Side-chain recognition between a minibinder and a virulence factor domain-containing protein

The surface that the binder covers combines helices and strands of the target, a virulence factor domain-containing protein from Alphaproteobacteria. Aromatic and aliphatic side chains lie there among acidic and basic ones. An 86-residue minibinder meets them with a helix, neighbouring strands and loops. All structures and binding effects described here come from computation, with none measured.

Target sequence: MQVTIIYWRDIPSQVVSGTGRKKSKIMLSDRFQEAIDMAAMRDKSHESSDYLEGWRKENLSEFDETAEDITASVASGLEAKFDDELLRSFVTNGGWETR

Starting binder sequence: QNDRDKPIRTLAVSERDGVWTVLVQQGRRRDRLEVRISEEDGAPVVTVTEVASGEAWRYRLRRDRDLDRDLKFAAARAAAHYFLMQ

Folding the sequences together gives this model.
Amino acid sequence: MQVTIIYWRDIPSQVVSGTGRKKSKIMLSDRFQEAIDMAAMRDKSHESSDYLEGWRKENLSEFDETAEDITASVASGLEAKFDDELLRSFVTNGGWETR
Amino acid sequence: QNDRDKPIRTLAVSERDGVWTVLVQQGRRRDRLEVRISEEDGAPVVTVTEVASGEAWRYRLRRDRDLDRDLKFAAARAAAHYFLMQ
């Protein structure tokens, strides 16, 4: 079972696993997209295409859990890791962890 | 009346026949946007149309950007949010 995290720059947005009828997707809580929007607005010197260009995937490998169980576990971990203070620091840094 | 000061929330994203429909809310305002991702000269082109007004915007991405379905979902959601941020 492959798990994928969708990021804008370094801010996570969604967790996806499985394929076809077994596909599971969790959109992270609204504060993540709010952070992405704010980071994009702070970087006004870029054209609108830069906001759309920032999206990327990270694939994780899994072995034996259901798509729903793994997607939920990864999403919960991201929700816990990215408290409001961490998200704010990413926003101030243009959506990046370090730069 | 400061709806533009409120965060933009995604209420729904769906796709049929290559057209992504994104329902968003900002304060009391709800908007339905249709996003189509096509290709011109090797570059993806994202076209956003606000259903109620017919107003449309186009965004050209870098050439050879490969967008699978999951990235198209994210891009469609982002394009709808960005349209409202203008």

Each variant carries one mutation in the binder and is compared with the parent sequence, meaning the best design up to that point.

L71N, in the binder's helix, is predicted to diminish binding greatly. The leucine rests against target W55, R56 and K57, whereas the asparagine variant has no reliable docked arrangement. A polar amide is probably a poor partner for the tryptophan ring and the hydrocarbon stems of the basic residues.

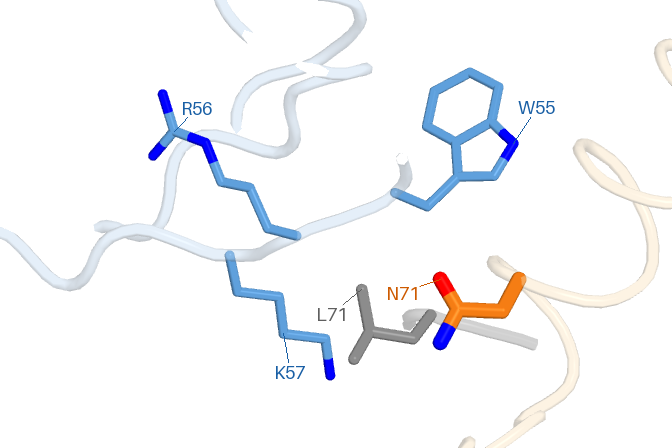
L71N beside target W55, R56 and K57, with the old side chain gray, the new one orange and target residues blue. Throughout, dashed lines are the polar contacts of just the one model drawn; only those that persist from model to model count as bonds in the text.

With P7D, in a loop, the modelled interface deteriorates severely. Proline touches target E34, and with aspartate the complex cannot be modelled with confidence. Repulsion between carboxylates may contribute, as may the loss of proline's rigidity.

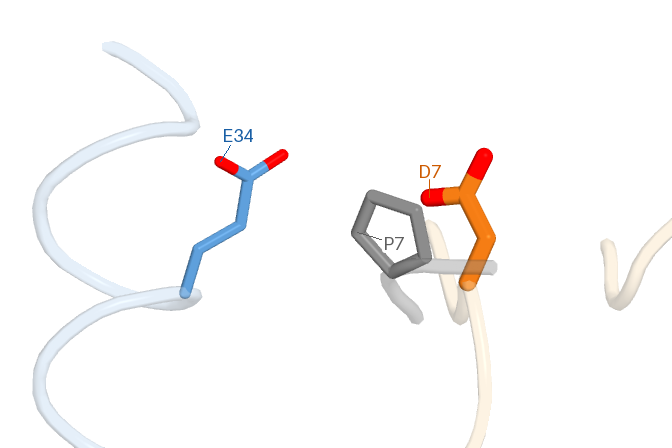
P7D and target E34.

Predicted binding is much weaker for R62H. This loop arginine lies along target E53, forming a salt bridge and a backbone hydrogen bond with it. Histidine retains only the backbone bond, presumably because it is shorter and mostly uncharged.

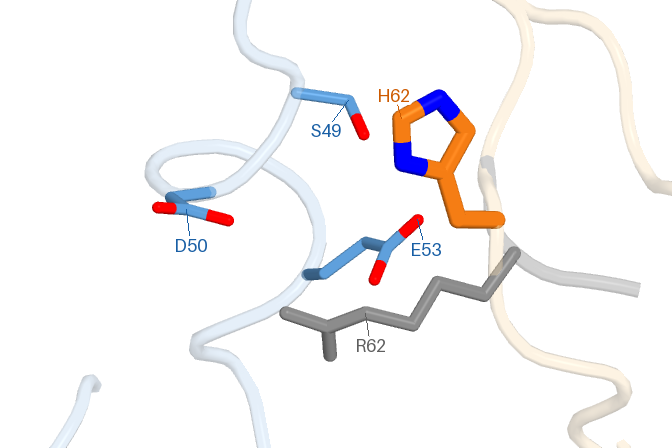
R62H with target S49, D50 and E53.

R77Y, in the helix, is predicted to diminish binding. Tyrosine preserves arginine's contacts with target M27 and Q33 but loses its hydrogen bond to S13. A rigid ring seems able to cover this patch without reproducing the polar reach of arginine.

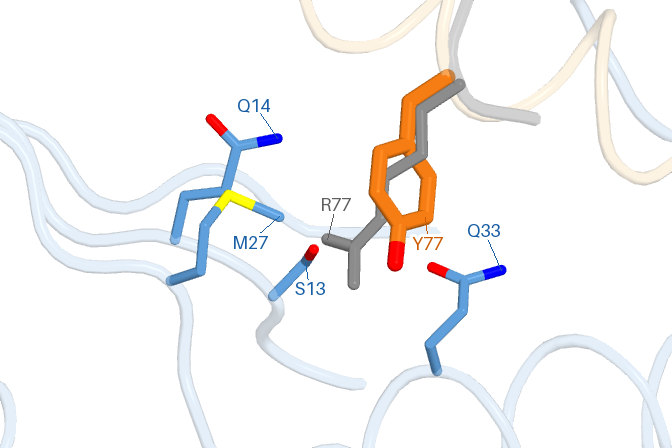
R77Y among target S13, Q14, M27 and Q33.

V46I leaves the modelled interface essentially unchanged, and the parent sequence stays. Valine and isoleucine both reach from a binder strand to target L52. The hydrophobic contact apparently tolerates an extra carbon without profiting from it.

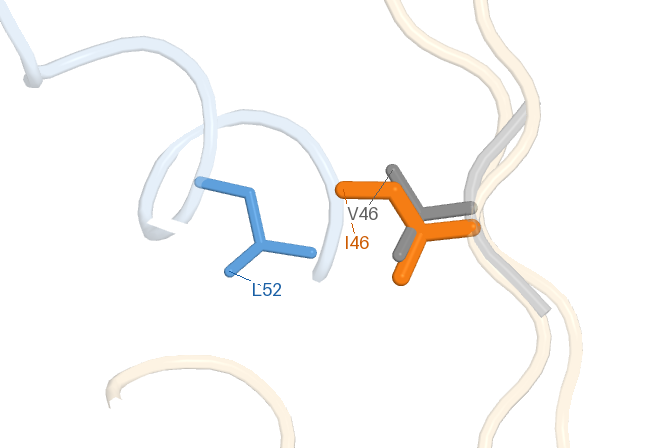
V46I opposite target L52.

For R62Y, predicted binding is far weaker. Like histidine, tyrosine keeps the backbone bond to target E53 and gives up the salt bridge and side-chain contact. The binder also shifts, so that its R65 no longer bonds to the target W55 backbone and its A79 leaves target L52. Both replacements suggest that E53 favors a long, positive partner.

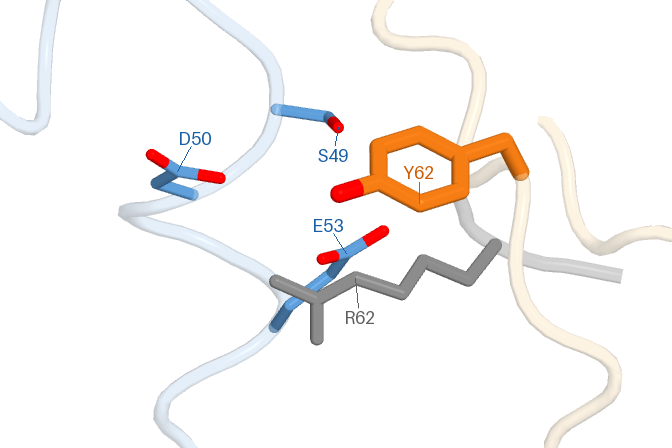
R62Y with target S49, D50 and E53.

The mutation L71S makes the modelled interface deteriorate sharply. Leucine's fit against target W55, R56 and K57 gives way to a complex with no dependable geometry. Serine, like asparagine, probably offers too little nonpolar surface.

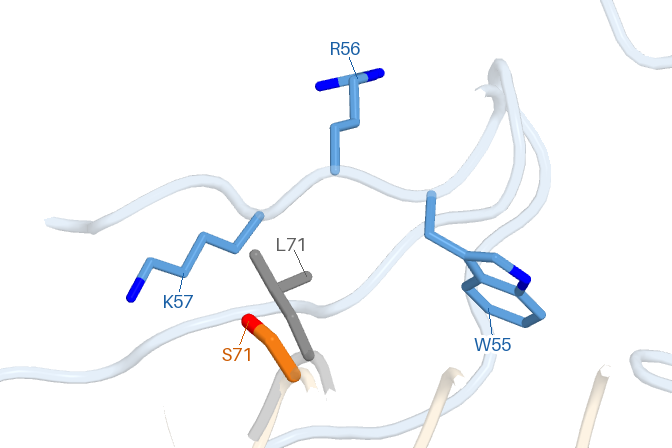
L71S beside target W55, R56 and K57.

F73S, in the helix, yields weaker predicted binding. Phenylalanine spans target Q14, K25 and M27, while serine only grazes K25. The likely cost is that so short a side chain abandons these contacts and supplies nothing in exchange.

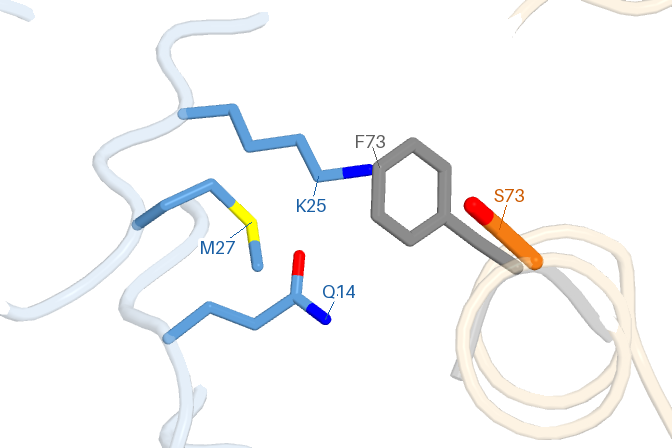
F73S facing target Q14, K25 and M27.

L71F is predicted to diminish binding, though less than the polar substitutions there. Phenylalanine still meets target W55 but loses R56 and K57, and binder F73 parts from target Q14. Hydrophobicity alone appears insufficient, with leucine's branched shape fitting better than a flat ring.

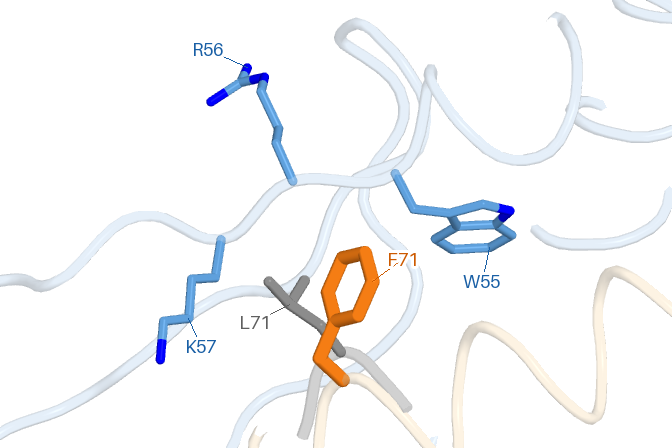
L71F beside target W55, R56 and K57.

When A78K is introduced into the helix, the modelled interface deteriorates. Alanine sits against target Y51 and W55. Lysine keeps these contacts, touches I36, forms a salt bridge with D37 and hydrogen-bonds to the Q33 backbone, while binder R77 gains a bond to target Q33. These additions do not explain the result, although confining a large, charged group in an alanine-sized space may cost more than they return.

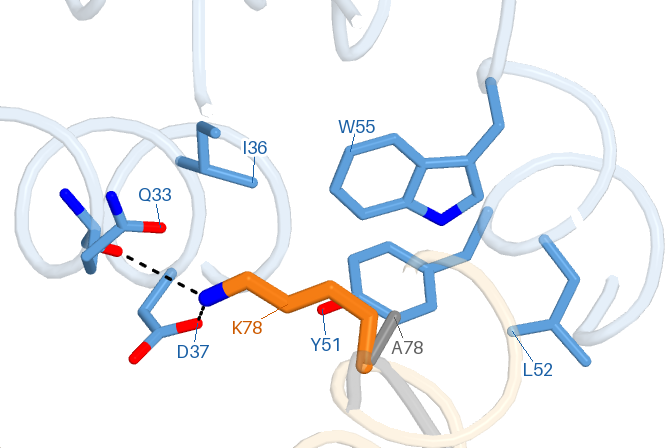
A78K among target Q33, I36, D37, Y51, L52 and W55.

L84V is predicted to boost binding, and this variant becomes the parent sequence. Neither leucine nor valine at this helix position touches the target consistently, so the contacts leave the gain unexplained.

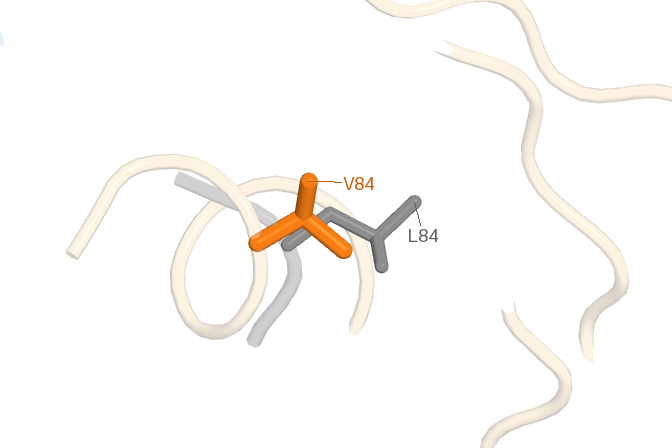
L84V, with no target residue near enough to be drawn.

With Y82Q, near the end of the helix, the modelled interface improves, and the mutation is carried forward. Tyrosine leans on target S48 and Y51. Glutamine keeps Y51, adds contact with H46 and hydrogen-bonds to the backbone of H46 and S48. Binder M85 now reaches target H46 and Y51, and binder Q86 bonds to the H46 backbone, although binder A79 loses target L52. The flexible amide plausibly satisfies exposed backbone groups and lets the helix end settle closer.

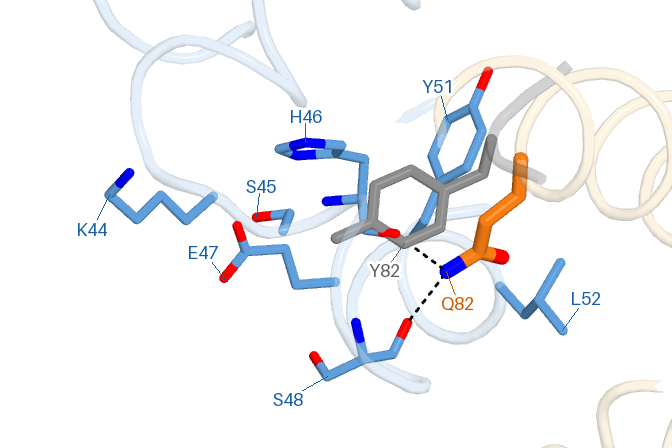
Y82Q beside target H46, S48, Y51 and their neighbours.

D68E, in the loop before the helix, gives much weaker predicted binding. Aspartate forms a salt bridge with target K57, but the glutamate variant finds no trustworthy placement. Since the charge is conserved, side-chain length or an effect on loop shape is the likelier cause.

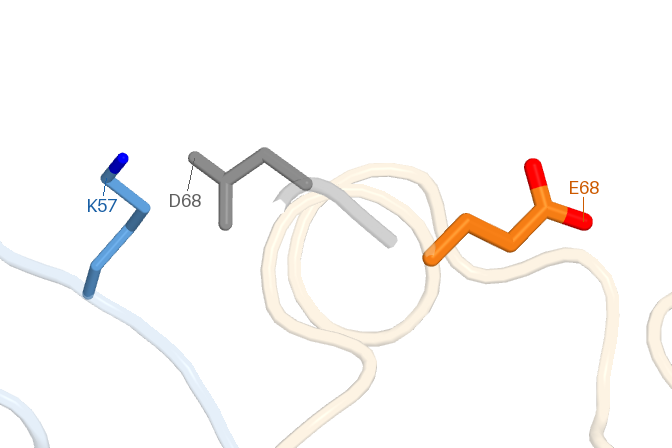
D68E near target K57, with the variant overlaid on the parent's pose.

D70Y, early in the helix, is predicted to diminish binding drastically. Aspartate touches target V16 and pairs with K23, whereas the tyrosine variant's position on the target is uncertain. Exchanging a small anion for a bulky neutral ring probably suits this lysine-bearing edge poorly.

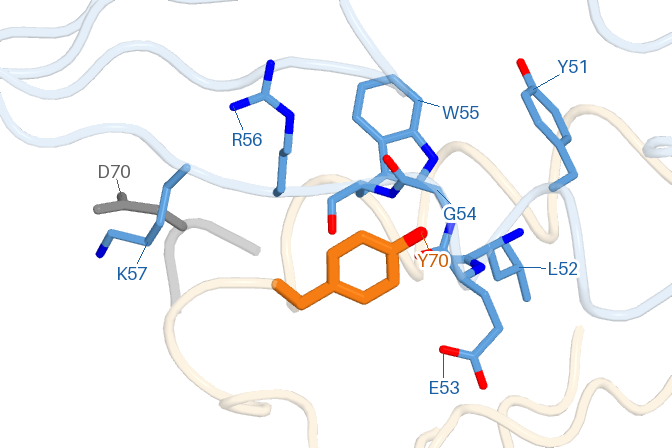
D70Y overlaid on the parent's pose, with target Y51 through K57.

The modelled interface deteriorates markedly with V46N. Asparagine still touches target L52, but binder R62 and R65 both lose their salt bridges to target E53, and R62 pairs with target D50 instead. Given that isoleucine is tolerated, a nonpolar contact here may help hold the nearby loop in position.

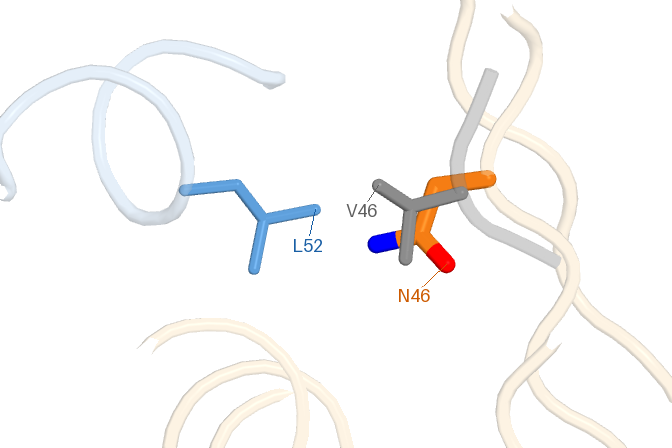
V46N opposite target L52.

Q82H makes predicted binding far weaker. Histidine touches target S48 and Y51, as tyrosine did, and forfeits glutamine's bonds to the H46 and S48 backbone. Binder M85 loses target H46, binder Y59 loses S49 and binder F73 loses Q14. New interactions of binder R60 and L61 with target S49, and of binder R65 with the E53 backbone, do not appear to compensate. A ring seemingly cannot place its polar atoms as the amide does.

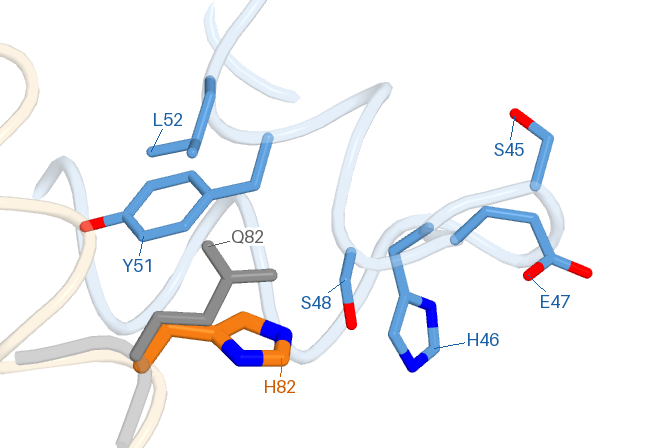
Q82H beside target H46, S48, Y51 and their neighbours.

For F73E, predicted binding is stronger, and the mutation is kept. In the parent sequence, phenylalanine contacts target Q14 and M27. Glutamate trades these for a salt bridge with K25. Binder D70 leaves target V16 and pairs with K57, binder R65 bonds to the target E53 backbone, and binder R77 loses target Q33. Unlike serine, glutamate has the reach and charge to engage the lysine, which probably outweighs the missing ring.

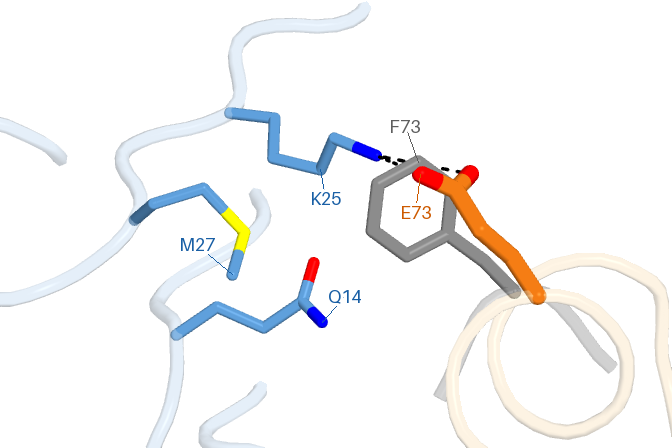
F73E facing target Q14, K25 and M27.

The best design overall combines L84V+Y82Q+F73E. Its interface is modelled with confidence, and its predicted binding is far stronger than that of the starting binder.

Final binder sequence: QNDRDKPIRTLAVSERDGVWTVLVQQGRRRDRLEVRISEEDGAPVVTVTEVASGEAWRYRLRRDRDLDRDLKEAAARAAAHQFVMQ

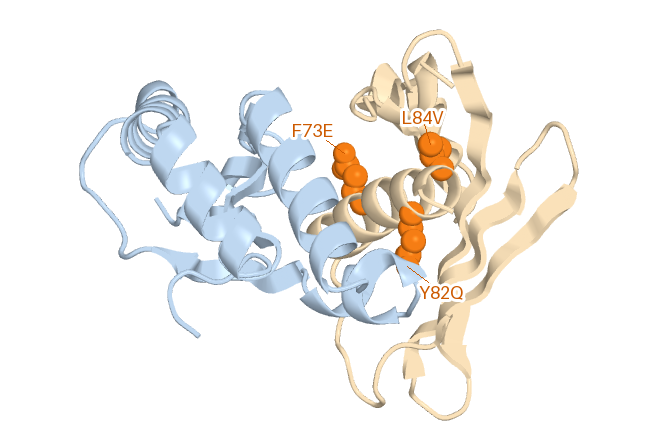
The final complex, with the target pale blue, the binder pale orange and the side chains changed from the start as orange spheres.

For this target, the predictions favor a closely fitted nonpolar centre. Binder position 71 wants leucine against target W55, R56 and K57, with polar residues very costly and phenylalanine also inferior. Alanine serves better than lysine at binder 78, next to target Y51 and W55. Binder 46 accepts valine or isoleucine against target L52, but not asparagine.

Around that centre, they favor complementary charges of suitable length. Binder D68, D70 and E73 answer target K57, K23 and K25, and glutamate at 68, tyrosine at 70 and serine at 73 are best avoided. Binder 62 prefers arginine to a ring beside target E53, although in the final model the salt bridge comes from binder R65. Arginine is also preferred to tyrosine at binder 77, and proline to aspartate at binder 7, beside target E34. At the helix end, the models favor glutamine over a ring at binder 82, where it bonds to the target H46 and S48 backbone, and valine at 84 for reasons the contacts do not reveal.